A nanobody at a tyrosine loop of an ArsR/SmtB transcription factor

A loop tyrosine, touched by all three CDRs of the starting nanobody, marked this site on an ArsR/SmtB family transcription factor from Ktedonobacter. Nothing here was measured: the structures were predicted, and each effect on binding was a computed judgment of the interface.

Target sequence: VPSAYVWPRLHIIFEEDMLVALVYSIQQFQEEGSAPVPPERLLKLLRAAGDMTRLQILQLLSQRPRSTREIAGILNLTEAGISKHLKLLQDAGFVCPERSSYYVLYQSQREPLAEITRGLERLF

Starting nanobody: QVQLVESGGGLVQAGGSLRLSCAASGFTSDDYVTWWYRQAPGKEREWVAAIAYPDGGTWYADSVKGRFTISRDNAKNTVYLQMNSLKPEDTAVYYCNVDETLGGGGTEDYWGQGTQVTVSA

Predicted structure:
């Protein structure tokens, strides 16, 4: 494309203008690929994760998939109690059960953590 | 006693494939889960894939879904990890592990010595 130069910085800026146009394109693409988290969604995520037991569950699931019985045993809590916590986490999207004929293992999901990070960073 | 022997590691170029094996013996449980883990230098060990015996249910880490396939040959008591489209970041020592605790028992961790996988750019 034709260059419009008036001085070395403008010439560099024209080369950087081509790079700046590319950078603008990349920045716009990155911003569009990083959708804003609605306030209600952010609150739902924070409420689901804002419990000591549920944080402990997420920490255990970050290591590998685990069953309700396994989590209950490690945390020395009842299976029924862990199941209630897992349902809250699942409803918010933090965990997903993976089924087998003999086993149901819960696996953690990374997207809600990214959503929280984006949502909080945009508030500040 | 439970014994696990990994094999099949090696050096391969990016985009290539390797098939790891985990031969197991000595189990008394009728159901258990076999895991593949890996540990790259300077990083924590991470799980890769798992397969349940006897029903064959499978689980994969997000980083390997679509590229790795775990399978089991019941006649040979051997679990395989087929690794396709390998990337340099897959370079690690790969370990198999058998977890008999999912059936409600205590925690029993059996580990092999590992097999090195190196993926060159």
């Amino acid at each position: 494309v034709p260059s419009a130069y008036v001085w070395p910085r403008l010439h560099i800026i024209f080369e950087e203008d081509m790079l700046v146009a590319l950078v603008y394109s990349i920045q716009q693409f990155q911003e569009e690929g990083s959708a804003p988290v609605p306030p209600e969604r952010l609150l739902k995520l924070l409420r689901a994760a804002g419990d000591m037991t549920r944080l402990q569950i997420l920490q255990l699931l970050s290591q590998r998939p685990r069953s309700t019985r396994e989590i209950a045993g490690i945390l020395n809590l009842t299976e029924a109690g862990i199941s209630k916590h897992l349902k809250l986490l699942q409803d918010a999207g933090f965990v997903c059960p993976e089924r087998s004929s003999y086993y149901v293992l819960y696996q953690s999901q990374r997207e809600p953590l990214a959503e929280i990070t984006r949502g909080l960073e945009r508030l500040f | 006693q439970v014994q696990l022997v990994e094999s099949g590691g090696g050096l391969v170029q990016a985009g290539g494939s390797l098939r790891l094996s985990c031969a197991a013996s000595g189990f008394t449980s009728d159901d258990y889960v076999t895991w593949w883990y890996r540990q790259a230098p300077g990083k924590e060990r991470e799980w890769v894939a798992a397969i349940a015996y006897p029903d064959g249910g499978t689980w994969y880490a997000d980083s390997v879904k679509g590229r790795f396939t775990i399978s089991r040959d019941n006649a040979k008591n051997t679990v395989y990890l087929q690794m396709n489209s390998l990337k340099p970041e897959d370079t690690a020592v790969y370990y198999c592990n058998v977890d008999e605790t999912l059936g409600g028992g205590g925690t029993e961790d059996y580990w092999g010595q590992g097999t090195q996988v190196t993926v060159s750019a």

With each chain numbered sequentially, that tyrosine was target Y103. It lay in the loop S100 to Y103, between strands bearing E98, R99, L105 and Q107. Nearby were the target's loop residues R64 and P65 and helical residues R69, E70 and G73. Binder V33, A52, W59 and L102 surrounded Y103, while binder W35 and W47 covered R64 and P65.

1. D55Y+W59R, both in CDR2, ranked far lower than the start. Binder D55 had hydrogen-bonded to target S100, S101 and the loop backbone, and W59 had lain against target E98, Y103 and L105. The variant could not be placed reliably. Losing either the compact carboxylate or the broad indole could account for that, and the start remained the current lead.

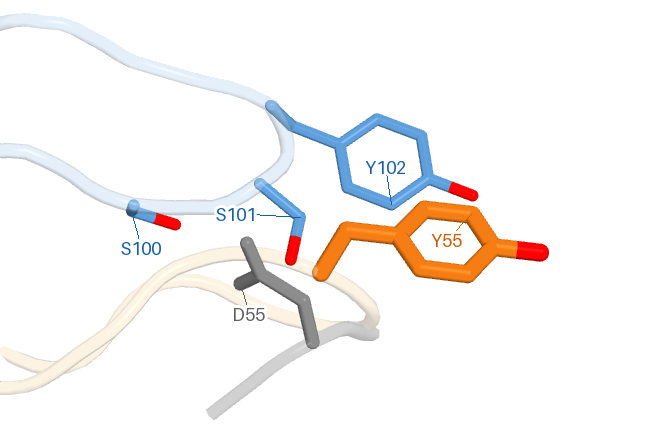
D55Y laid onto the earlier pose beside target S100, S101 and Y102, with the old side chain gray, the new one orange and target residues blue. Dashes in these pictures mark polar contacts in a single prediction; the text counts only contacts that most of the models share.

2. Y32V+Y53F, in CDR1 and CDR2, left computed binding about level. Binder position 32 lost its backbone hydrogen bond to target Y103, which either ring at 53 only grazed. Some loop packing also went, perhaps offset by new polar contacts, including a salt bridge from binder K65 to target E98. Neither mutation was kept.

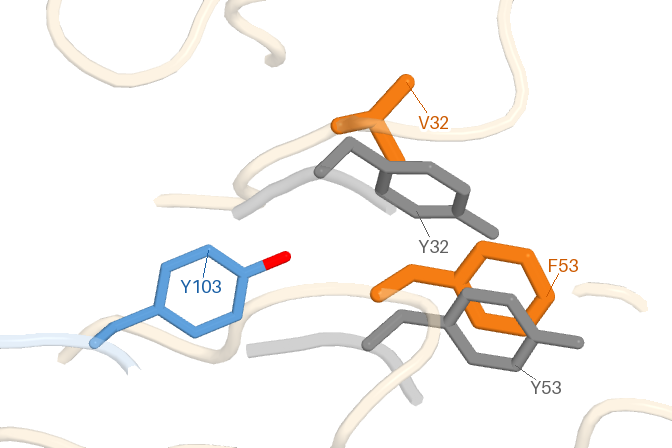
Y53F and Y32V beside target Y103.

3. With D31S+V33L+G57Y, computed binding went up, and this design became the current lead. In CDR1, S31 kept the hydrogen bond to target Y103 and rested against both loop tyrosines, while the longer L33 reached target L105 as well as Y103. In CDR2, Y57 spread over target E98, R99 and S100, where glycine had offered almost nothing. Fuller packing probably helped, though no single mutation could be credited.

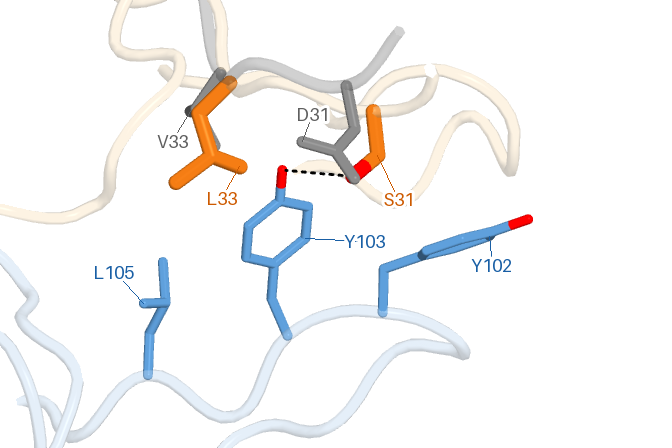
D31S and V33L with target Y102, Y103 and L105.

4. W35K+Y53L+L102N, one in each CDR, sent computed binding far down. Binder W35 had covered target R64, P65 and L105, L102 had leaned on target Y103, and Y53 had been marginal. No dependable arrangement emerged. Lysine would replace a large ring with a positive charge beside an arginine, a plausible penalty, although the other mutations also removed nonpolar surface.

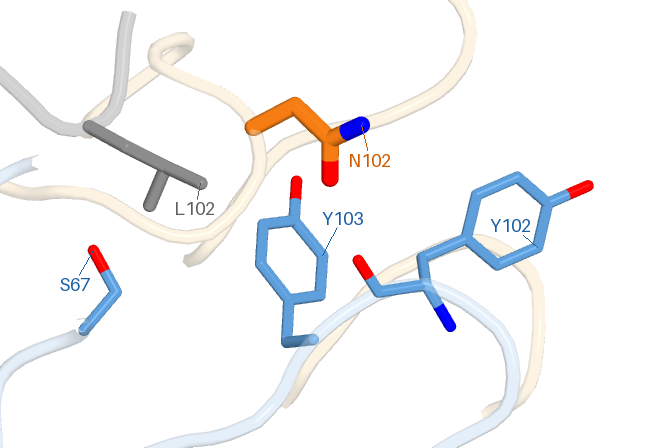
L102N laid onto the earlier pose near target S67, Y102 and Y103.

5. L33H+A52L, in CDR1 and CDR2, ranked far below the current lead. Both original side chains had touched target Y103, with L33 extending to target L105. The prediction left the variant's position uncertain. Histidine may have been too polar for this patch, or leucine too large for the space alanine had occupied.

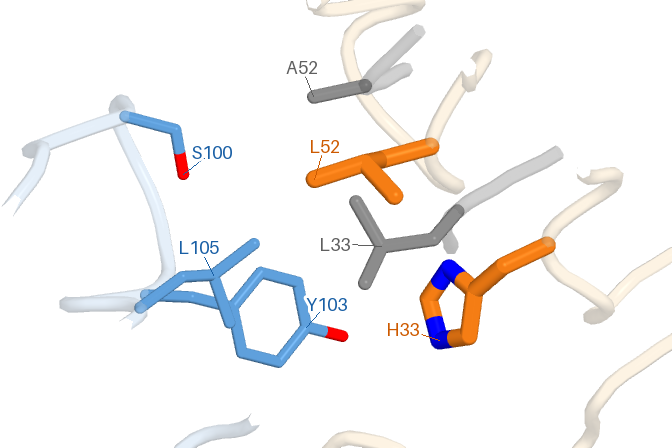
L33H and A52L with target S100, Y103 and L105.

6. For the CDR1 pair L33R+W35Y, computed binding fell steeply. The leucine and tryptophan had together spanned target Y103, L105, P65 and R64, and no trustworthy complex was predicted without them. Arginine would be costly to bury there, and tyrosine, though aromatic, might cover less than the indole had.

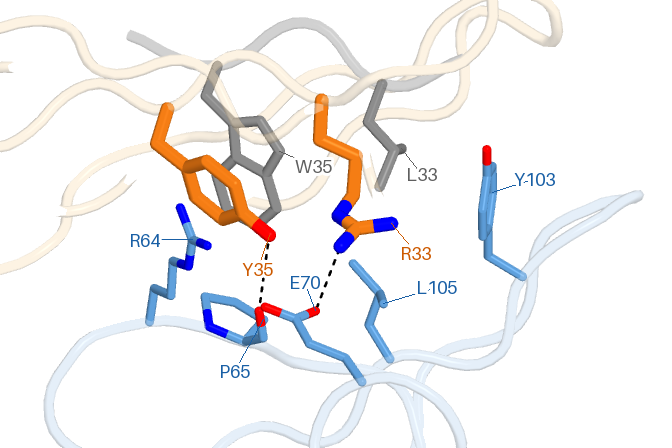
W35Y and L33R among target R64, P65, E70, Y103 and L105.

7. S31D+Y57R ranked lower and was dropped. In CDR2, R57 formed a salt bridge with target E98 but gave up the tyrosine's packing along E98 to S100. In CDR1, D31 touched only target Y102, and the hydrogen bonds from binder positions 31 and 32 to target Y103 vanished. The new charge pair apparently did not repay these losses.

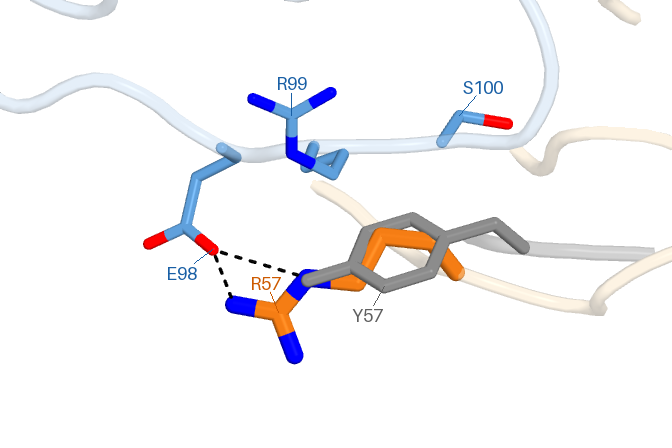
Y57R beside target E98, R99 and S100.

8. L102P+G105F, in CDR3, made no clear difference to computed binding. Binder F105 found the target helix at E70 and G73, but P102 lost the leucine's contact with target Y103, and binder S31 lost its hydrogen bond to that tyrosine. The gain at the helix may have balanced the loss at the loop. Design 3 stayed the current lead.

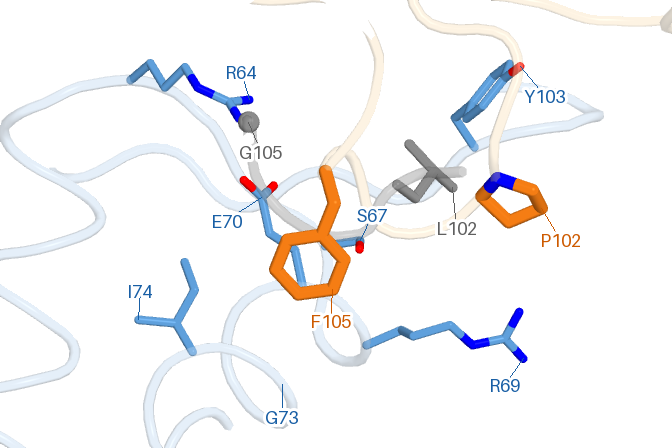
L102P and G105F with target residues including R69, E70, G73 and Y103.

9. S31R+D55T brought a large drop in computed binding. Binder S31 in CDR1 and D55 in CDR2 had both hydrogen-bonded to the target loop, and the variant had no convincing placement. Threonine lacks the charge and reach of aspartate, while arginine might crowd the target's tyrosines. As in design 1, D55 was not changed alone, so its share remained uncertain.

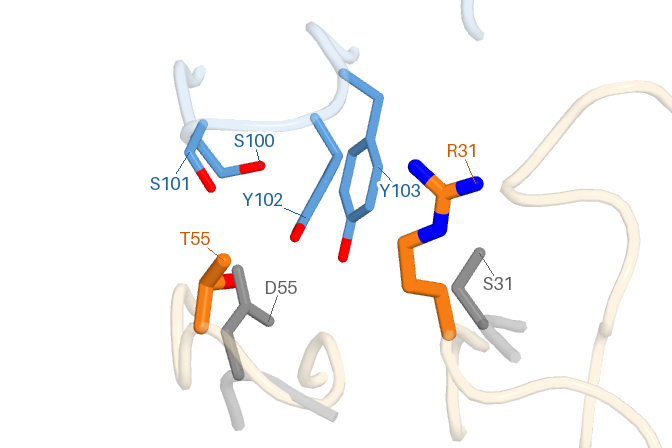
D55T and S31R along target S100, S101, Y102 and Y103.

10. The binder mutations L33W+G103Y ranked far lower. L33 in CDR1 had fitted against target Y103 and L105, whereas G103 in CDR3 had only brushed target E70 and I74. The new contacts could not be established. Tryptophan may have overfilled the leucine's space, or CDR3 may have needed the flexibility of glycine.

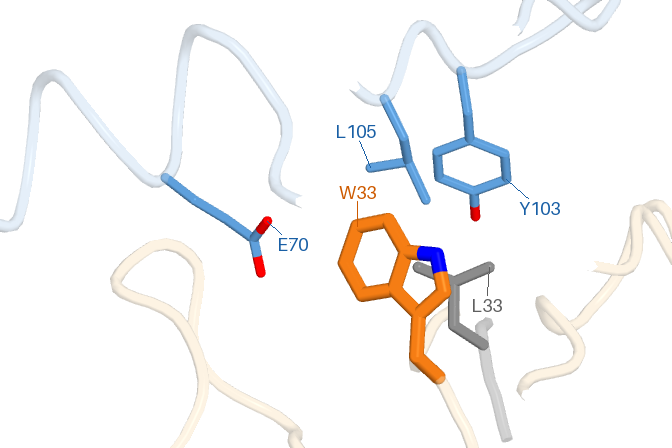
L33W near target E70, Y103 and L105.

11. Computed binding went down with P54L+Y57Q+L102V. Binder L54 in CDR2 and V102 in CDR3 still met target Y102 and Y103, respectively, but Q57 retained only target S100 from the stretch that tyrosine had covered. CDR1 also lost its hydrogen bonds to Y103. Like design 7, this suggested value in a ring at 57, without isolating it.

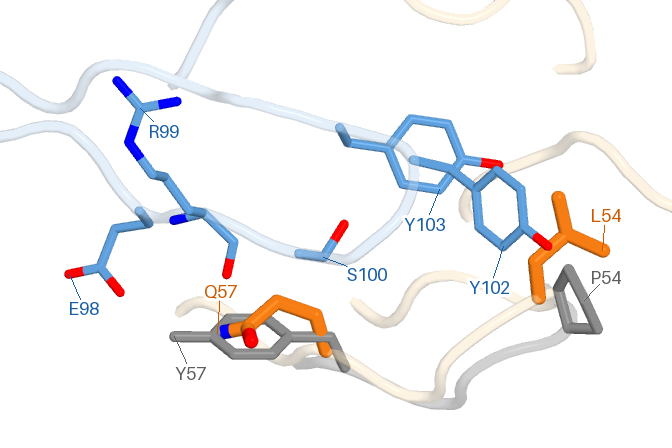
Y57Q and P54L with target E98, R99, S100, Y102 and Y103.

12. D99T+T101Y, in CDR3, ranked higher and replaced design 3 as the current lead. Binder T99 hydrogen-bonded to target R64, which the aspartate had only skimmed in design 3. Binder Y101 lay against target E70 and Y103, where threonine had made no lasting contact. Elsewhere, binder T107 met E70 and D109 formed a salt bridge with R64, while L102 left Y103 and W35 left target L105. The benefit may have come from this wider resettling of CDR3.

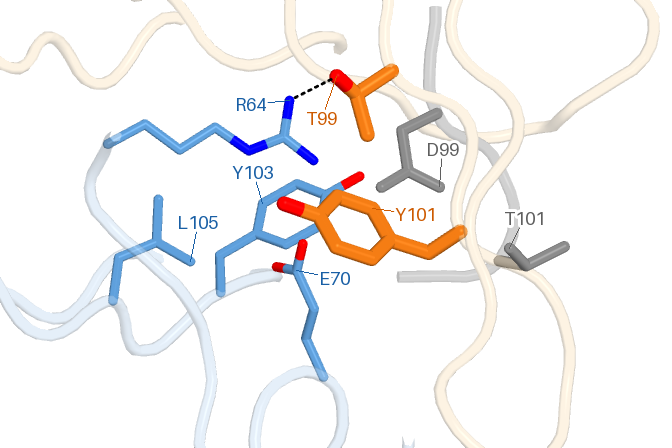
T101Y and D99T with target R64, E70, Y103 and L105.

13. S31D+P54I drove computed binding far up, and both mutations were carried forward. Binder D31 kept the hydrogen bond to target Y103 without the serine's packing, and I54 touched target Y102 as proline had. In CDR2, D55 gained hydrogen bonds to target S101 and the Y102 backbone, and Y57 gained one to target E98, although binder Y32 and Y37 lost theirs. Isoleucine may have seated CDR2 better. However, S31D and a different replacement of P54 had each appeared in lower-ranked designs, so context probably mattered.

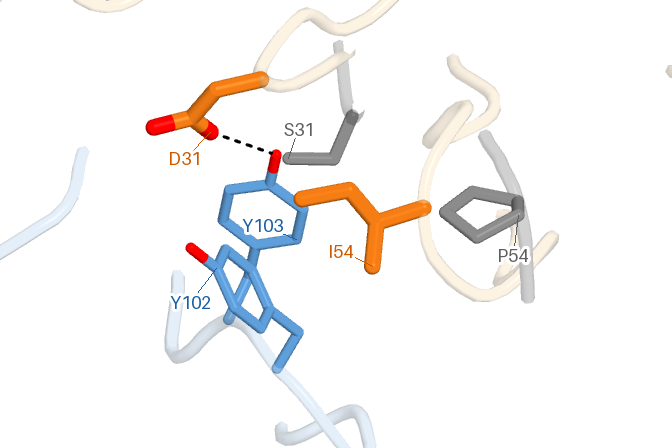
S31D and P54I beside target Y102 and Y103.

14. T99A+G105D, in CDR3, ranked far below the current lead. Both positions made only glancing contacts before and after, 99 with target R64 and 105 with the target helix. Binder W47 lost target Q107, but other contacts appeared, including a salt bridge from binder D31 to target R69. The contacts did not explain so large a fall.

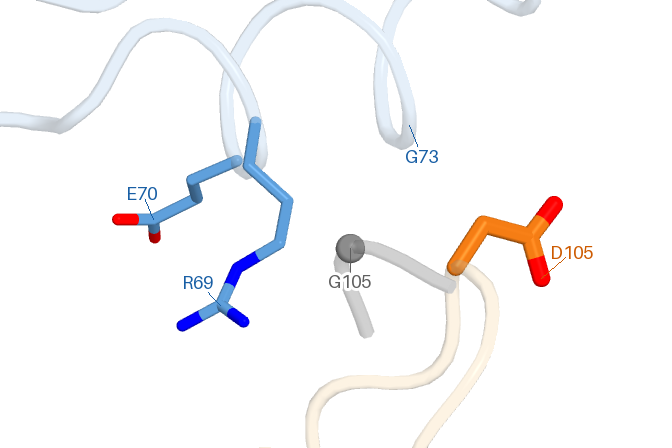
G105D near target R69, E70 and G73.

15. With L33A+A52G, computed binding went sharply down. These CDR1 and CDR2 side chains had both rested on target Y103, and the trimmed variant could not be positioned with confidence. Shortening them probably left a gap beside the ring. Taken with design 5, this suggested that the pair needed a close fit.

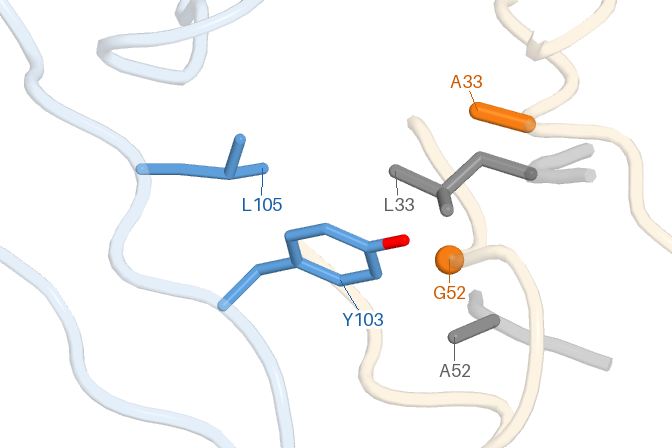
L33A and A52G beside target Y103 and L105.

16. D31Y+Y32L+T99P ranked much lower. In CDR1, D31 had hydrogen-bonded to target Y103 and Y32 had lightly touched it, while T99 in CDR3 had grazed target R64. The variant's binding mode was unresolved. A bulky ring at 31 could have disrupted the polar contact, or proline could have distorted the base of CDR3.

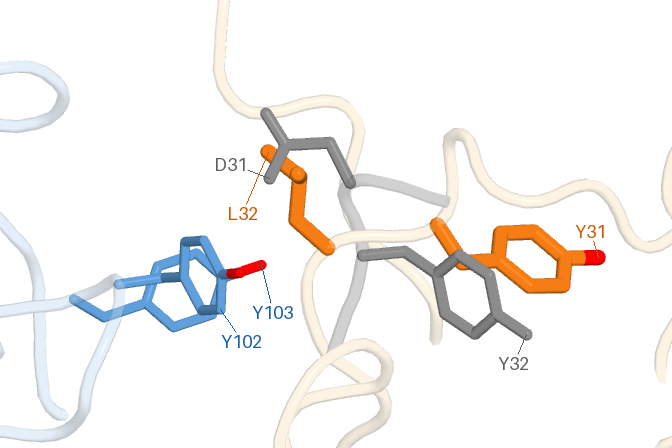
Y32L and D31Y with target Y102 and Y103.

17. L33V+W35K+T58V, in CDR1 and CDR2, lowered computed binding greatly and gave no reliable complex. Binder L33 had contacted target Y103, W35 had covered target R64 and P65, and T58 had scarcely reached target E98. Valine at 33 had been tolerated in the start, so W35K, shared with design 4, was the likeliest cause, though it was never tried alone.

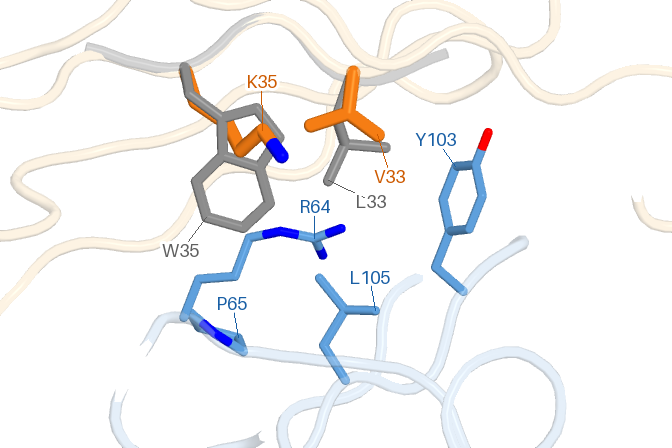
W35K and L33V laid onto the earlier pose near target R64, P65, Y103 and L105.

Design 13 was the best overall, ranking far higher than the start with a confidently predicted interface. It carried V33L+P54I+G57Y+D99T+T101Y, position 31 having returned to aspartate.

Final nanobody: QVQLVESGGGLVQAGGSLRLSCAASGFTSDDYLTWWYRQAPGKEREWVAAIAYIDGYTWYADSVKGRFTISRDNAKNTVYLQMNSLKPEDTAVYYCNVTEYLGGGGTEDYWGQGTQVTVSA

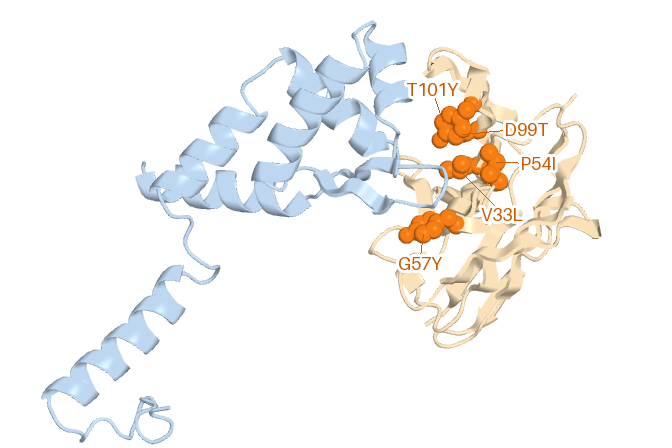
The final complex, with the target pale blue, the binder pale orange and side chains that differ from the start as orange spheres.

The predictions favored a binder that enclosed target Y103 closely, with a medium aliphatic side chain at 33, alanine at 52, aromatic rings at 59 and 101, and a small hydrogen-bonding residue at 31. Along the rest of that loop, they favored binder I54 against target Y102, D55 bonded to the serines and backbone, and Y57 across target E98 to S100. Binder W35 and framework W47 supplied broad aromatic cover for target R64 and P65, with threonines at binder 99 and 107 near target R64 and E70.

Because mutations always came in groups, the warnings were inferences. The predictions disfavored designs that made binder position 33 polar, very large or very small, resized A52, put bulk at 31, or replaced W35, D55, Y57, W59 or T99. New salt bridges and extra helix contacts did not guarantee a higher rank. The favored pattern was snug packing around the target's tyrosines with the hydrogen bonds to their loop preserved.